# Designing a minibinder against a Streptococcus cytoplasmic protein

The target was a cytoplasmic protein from Streptococcus, or possibly one domain of it. Its binding site consisted mostly of loops, with leucines and phenylalanines set among charged residues.

Target sequence: MEIIDNLKLKKDFVGKFFYEQLGQAPRRVNGEAGNYQRHIVNNEKHGVFHIITPALSQTFQFDDELEIDGDCFFLEDTAWNGQDVAPAMNVLAKGFKRVGGNK

Starting binder, 91 residues: NRIRRNLRYLLMSWAEDPKNRELAKKYGDRIIDFLEEYVERKKEERRKKGLNADNLRALLEDVLKELEEKESEDKEVHRLGISMIKDALGQ

Predicted complex (target, then binder):
């Protein structure tokens, strides 16, 4: 996955978030087919938003408090059709870590 | 407007840097208006040439090249627009 070609977001803009569930993974990211995951998450700043990653070996449960591990990037929503209601923010990242590390 | 919404996400990310926070409050909408006009123009130019017009990174690279070659009436918004694009490109 070549996520360096996306526009960079500051990690503090995304912030810490709470895990909800897996959603429907896209078949392609930046035109490249692969085994991706869509993580549906929320925080106070952004409401519900989505983080796209490669398939992770870790699993997460509802209300796990996480942050992005490493760089994060803006991912345009490929399902957007110009509707008045904006889709959720989409973030591309390589993975997560739990807030507070091994706590 | 999809382009405007995406530019707003980039503006807010740019504003996480404390040196940009007050500038984003003061100039944010003007920066977005300014950049949206350029992005829409570059999108149309790419469409007429049969090129991909939906890749925001490529559009912002086109806009940055033009902004660095030209002057505009609003020098502050011009400078801030360049700063925001460079931040989003990781430059």
């Amino acid at each position: 996955m070549e996520i360096i070609d996306n526009l960079k977001l500051k990690k503090d803009f995304v912030g810490k978030f709470f895990y909800e569930q897996l959603g429907q993974a896209p078949r392609r990211v930046n035109g490249e087919a692969g085994n991706y995951q869509r993580h549906i998450v929320n925080n106070e700043k952004h409401g519900v938003f989505h983080i796209i990653t490669p398939a992770l070996s870790q699993t997460f449960q509802f209300d796990d408090e996480l942050e992005i591990d490493g760089d994060c990037f803006f991912l345009e929503d490929t399902a957007w059709n110009g509707q008045d209601v904006a889709p959720a923010m989409n973030v591309l990242a390589k993975g997560f870590k739990r807030v507070g590390g091994n706590k | 407007n999809r382009i405007r919404r995406n530019l707003r996400y980039l503006l807010m990310s740019w504003a996480e840097d404390p040196k940009n926070r007050e500038l984003a409050k003061k100039y944010g909408d003007r920066i977005i208006d300014f950049l949206e006009e350029y992005v829409e123009r570059k999108k149309e130019e790419r469409r007429k040439k049969g090129l991909n017009a939906d890749n925001l990174r490529a559009l912002l690279e086109d806009v940055l090249k033009e902004l660095e070659e030209k002057e505009s009436e609003d020098k502050e918004v011009h400078r801030l627009g360049i700063s925001m694009i460079k931040d989003a490109l990781g430059q």

All structures and binding outcomes here were computed rather than measured. In the starting model, the binder's first helix lay against target Phe13 and Phe74, while several binder segments converged on target Leu7. Every mutation was made in the binder, on the best design so far.

## The ends of the first helix

The first design, Arg2Met/Asp17Asn, was predicted to bind far worse than the start. Binder Arg2 had rested against target Trp80 and hydrogen-bonded to the backbone of target Asp77 and Trp80, while binder Asp17 grazed target Lys10. The mutant could not be placed reliably, leaving its contacts unknown.

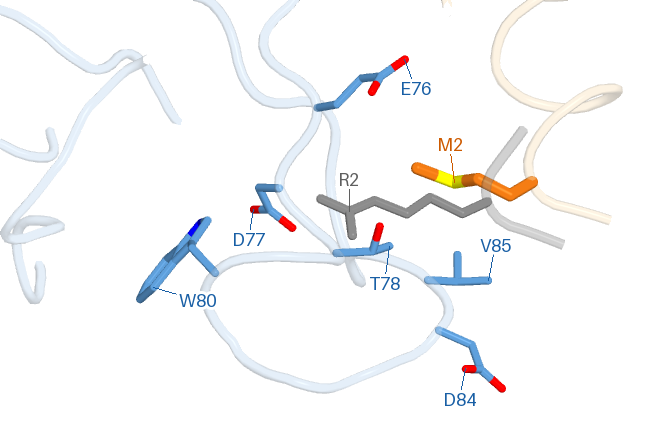
Arg2Met near target Asp77 and Trp80, with the old side chain gray, the new one orange and target residues blue. These views use one predicted model apiece and draw its polar contacts as dashes; only those that persist from model to model count as bonds in the text.

Arg2Glu/Asp17Pro left predicted binding about the same and was not kept. Binder Glu2 only brushed target Glu76, and binder Pro17 took over from Glu16 in contacting target Lys10. Arginine's hydrogen bonds thus seemed dispensable, so their loss alone did not explain the previous result.

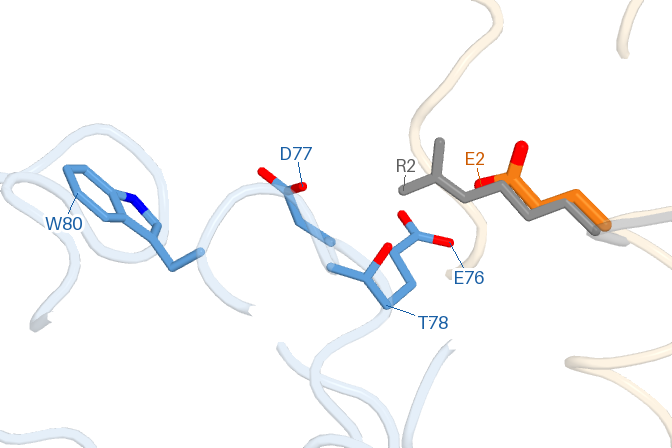
Arg2Glu near target Glu76 and Trp80.

## Around target Leu7, Lys10 and Phe13

With Leu10Met/Arg57Met, the design was predicted to bind much worse. Both original residues had touched target Leu7, and the arginine also met target Asp5 and hydrogen-bonded to the backbone of target Asn6. Methionine lacks arginine's charge and hydrogen-bond donors, a possible cause, though no dependable complex emerged.

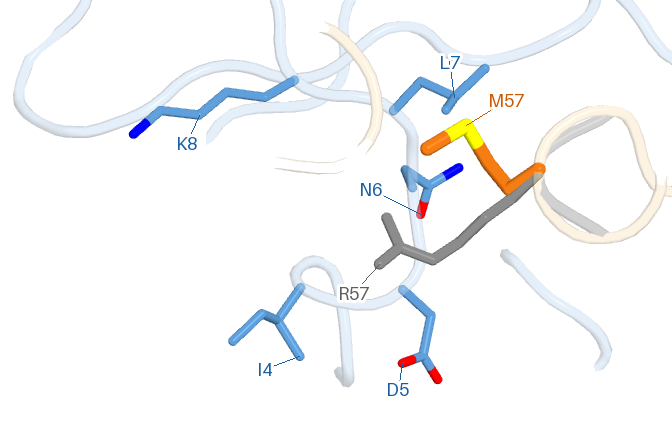
Arg57Met, laid onto the earlier pose, near target Asp5, Asn6 and Leu7.

Tyr9Arg/Leu10Met/Asp87Pro was also predicted to bind far worse than the start. Binder Tyr9 had lain against target Phe13, Phe74 and Met89, and binder Asp87 had formed a salt bridge with target Lys10. The new arrangement was uncertain, but a charge facing that hydrophobic patch, a proline in the fourth helix and the methionine were all suspects.

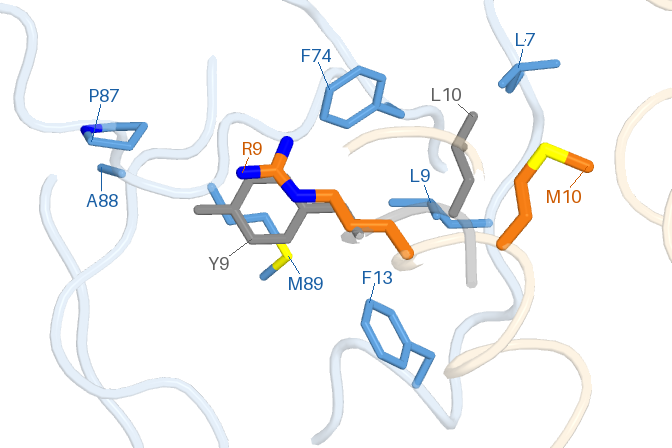
Tyr9Arg/Leu10Met near target Leu7, Phe13, Phe74 and Met89.

For Arg2Tyr/Leu56His/Asp87Gln, predicted binding was much worse. The mutations replaced a leucine touching target Leu7, the charge paired with target Lys10 and the arginine beside target Trp80. Without a trustworthy pose or single mutants, their effects could not be separated.

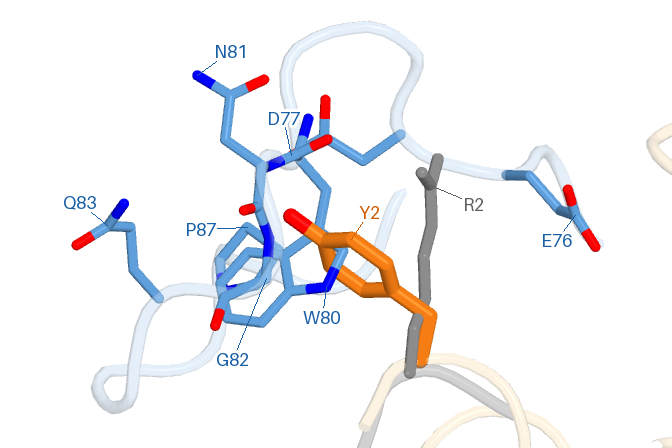
Arg2Tyr, laid onto the earlier pose, near target Asp77 and Trp80.

Glu16Val/Arg57Asp was predicted to bind far worse. Binder Glu16 had contacted target Lys10, Asp12 and Phe13 and made a salt bridge with target Lys45, which valine cannot form. Aspartate at binder position 57 may also have repelled target Asp5, although the mutant's placement was unresolved.

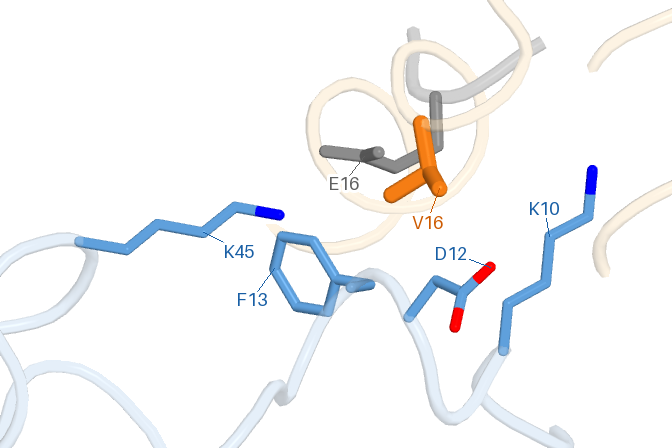
Glu16Val near target Phe13 and Lys45.

Leu56Val/Asp87Glu was predicted to bind worse than the start. Both mutations preserved chemical character but changed reach, perhaps disturbing the fit against target Leu7 or Lys10. The modelled complex was too uncertain to tell.

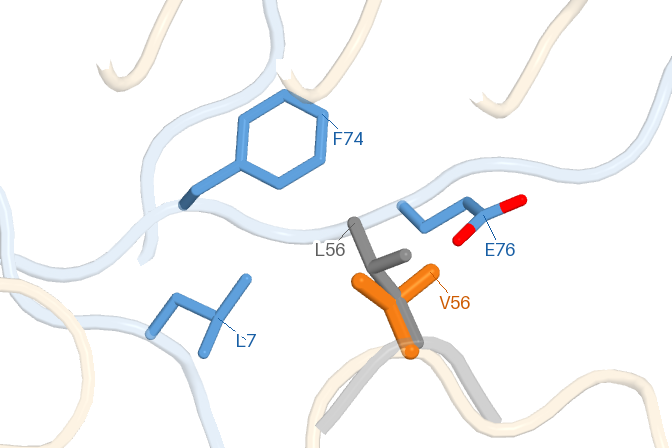
Leu56Val near target Leu7 and Phe74.

Ser13Pro/Glu16Leu made predicted binding much worse. Binder Ser13 had nestled against target Leu9 and Phe13 and hydrogen-bonded to the backbone of target Lys10. No reliable pose resulted, but proline may have distorted the helix, and leucine could not pair with the charge of target Lys45.

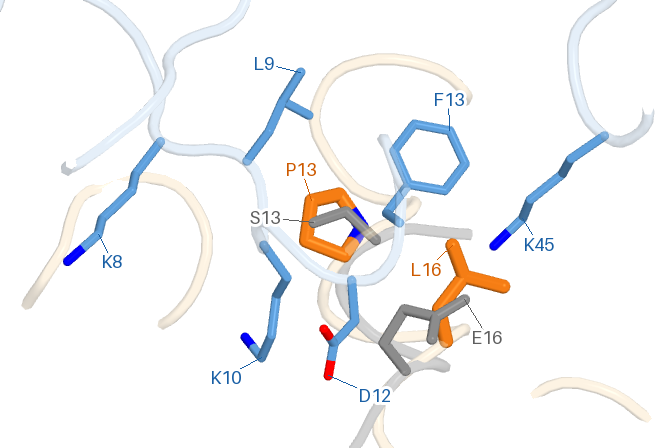
Ser13Pro/Glu16Leu, laid onto the earlier pose, near target Lys10, Phe13 and Lys45.

## The target loops at Glu76 and Leu7

Arg2Asn/Asp54Lys was predicted to bind about as well as the start, which remained the best design so far. Binder Asn2 merely grazed target Asp84, again suggesting that arginine's contacts were optional. Binder position 54 skimmed target Glu76 with either charge, and no salt bridge formed.

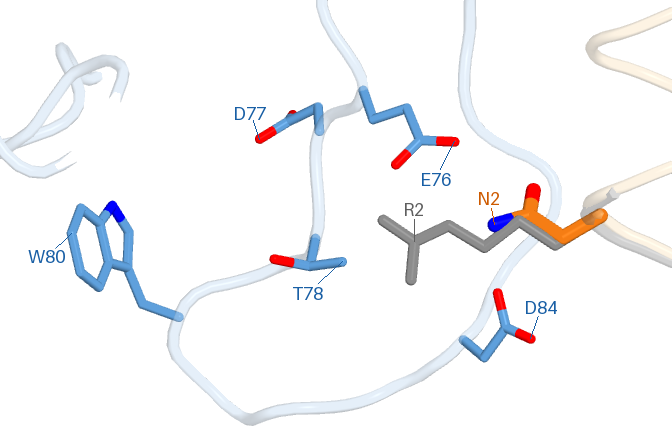
Arg2Asn near target Trp80 and Asp84.

Leu60Ala/Asp87Phe/Ala88Phe was predicted to bind far worse. Binder Leu60 and Ala88 had both touched target Leu7, and the alanine shared a backbone hydrogen bond with target Lys8. Lost packing, crowding or the missing salt bridge to target Lys10 could each have contributed, but the new contacts were undetermined.

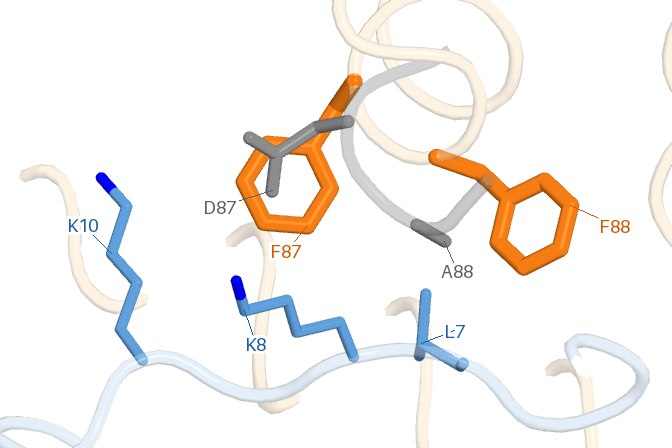
Asp87Phe/Ala88Phe near target Leu7, Lys8 and Lys10.

Asn55Phe/Leu56His was predicted to bind far better and became the best design so far. Binder Asn55 had made no steady contact, whereas Phe55 lay against target Leu7 and Phe74, its backbone hydrogen-bonding to target Glu76. Binder His56 touched the target only lightly, and binder Arg57 traded contacts with target Asn6 and Leu7 for hydrogen bonds to the backbone of target Ile4 and Asp5. A ring bridging two hydrophobic residues plausibly helped, though neither mutation was tested alone.

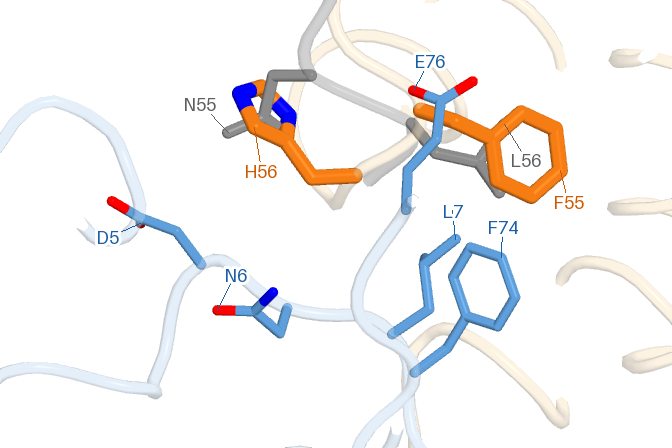
Asn55Phe/Leu56His near target Leu7, Phe74 and Glu76, with the old binder laid onto the new pose.

Added to that design, Leu10Tyr/Ala88Val made predicted binding much worse. Both original side chains had met target Leu7. Larger ones may have overfilled that space, though there was no credible pose to confirm it.

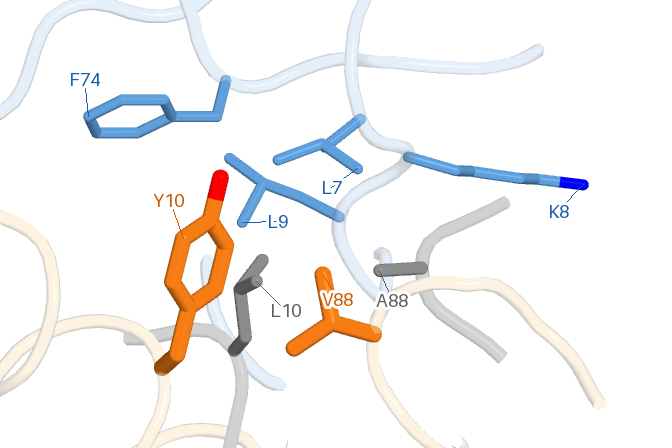
Leu10Tyr/Ala88Val near target Leu7 and Lys8.

## The surface spanning target Phe13, Phe74 and Leu7

Ser13Ile/Glu16Leu was predicted to bind worse than the best design so far. Both new side chains touched target Phe13, but the hydrogen bond to target Lys10 and the salt bridge to target Lys45 disappeared. Binder Leu10 and Ala88 also lost their packing against target Leu7. Hydrophobic contact apparently could not replace the polar links.

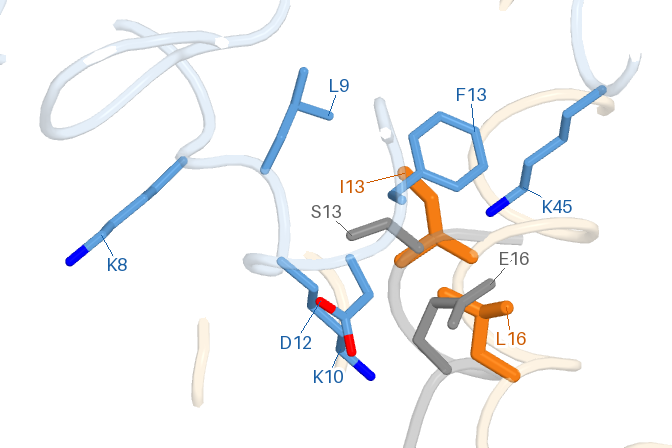
Ser13Ile/Glu16Leu near target Lys10, Phe13 and Lys45.

With Arg2Lys/Phe55Lys, predicted binding was far worse. Binder Arg2 had contacted target Glu76 and Asp77, and binder Phe55 had spanned target Leu7 and Phe74. Lysine probably suited that hydrophobic pair poorly, but the pose was unclear and position 2 may have contributed.

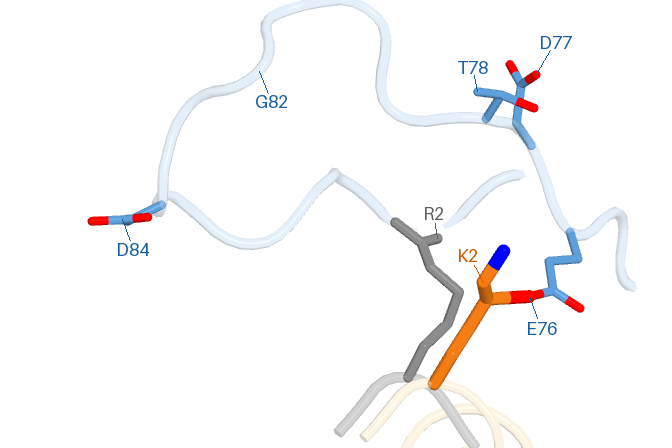
Arg2Lys near target Glu76 and Asp77.

Arg5Gln/Tyr9Trp/Ser13Asn was predicted to bind better, and all three mutations were carried forward. Binder Trp9 gave up tyrosine's contact with target Phe13, kept target Phe74 and Met89, and reached target Pro87 and Ala88. Binder Asn13 retained serine's contacts and added packing and another hydrogen bond with target Lys10, while binder Gln5 touched target Pro87 more lightly than arginine had. The broader ring and the added polar link may both have helped.

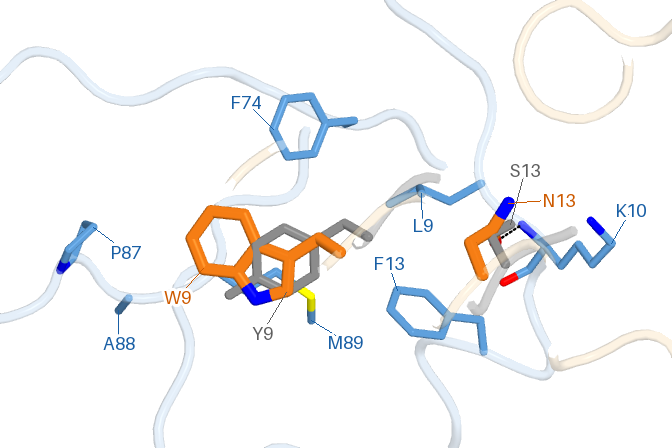
Tyr9Trp/Ser13Asn near target Lys10, Phe74, Pro87 and Met89.

On that background, Leu11Met/Ala88Leu was predicted to bind better and was kept. Binder position 11 made no steady contact before or after, and binder Leu88, like the alanine by then, only grazed target Leu7. Elsewhere, binder Lys43 gained a salt bridge with target Glu76, binder Asn6 reached the same residue and binder Leu10 met target Phe74. Meanwhile, binder Phe55 lost its packing against target Leu7 and Glu76, and binder Asn13 lost its added hydrogen bond. The mutated residues' own contacts did not explain the gain.

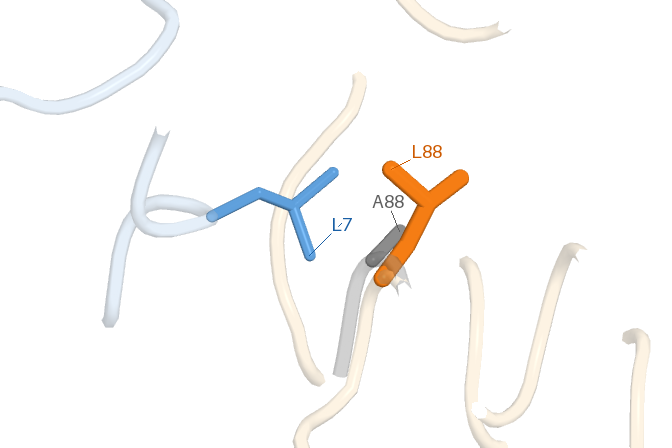
Ala88Leu near target Leu7.

## The whole interface

The best design overall carried Arg5Gln/Tyr9Trp/Leu11Met/Ser13Asn/Asn55Phe/Leu56His/Ala88Leu. It was predicted to bind far better than the start, with a confidently modelled interface.

Final sequence: NRIRQNLRWLMMNWAEDPKNRELAKKYGDRIIDFLEEYVERKKEERRKKGLNADFHRALLEDVLKELEEKESEDKEVHRLGISMIKDLLGQ

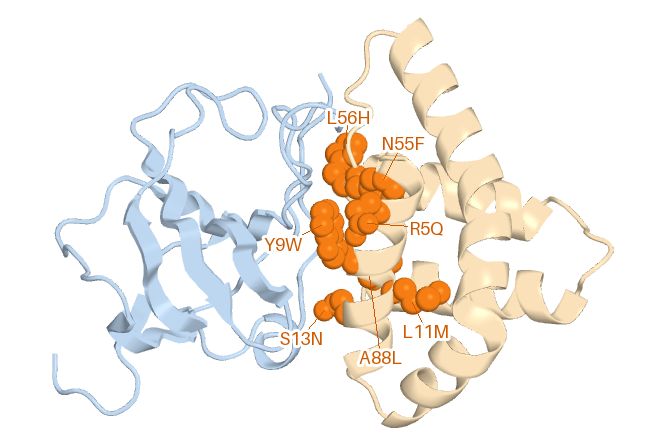
The final complex, with the target pale blue, the binder pale orange and side chains that differ from the start as orange spheres.

The predictions favored a hydrophobic center, with binder Trp9 against target Phe74, Pro87, Ala88 and Met89, binder Phe55 against target Phe74, and binder Leu10 and Leu60 against target Leu7. Around it, they favored a small polar side chain at binder position 13 for the backbone of target Lys10, and matched charges: binder Glu16 with target Lys45, binder Asp87 with target Lys10, binder Arg57 with target Asp5, binder Lys43 with target Glu76 and binder Arg46 with target Glu2.

Because mutations always came in groups, these preferences remained inferences. Binder positions 2, 17 and 54 tolerated some changes, and position 88 accepted leucine, although designs with valine or phenylalanine there fared poorly. The predictions disfavored designs that put a positive charge at binder position 9 or 55, introduced proline into a contacting helix, replaced Leu10 or Leu60, or gave up the polar side chains at positions 13, 16, 57 and 87.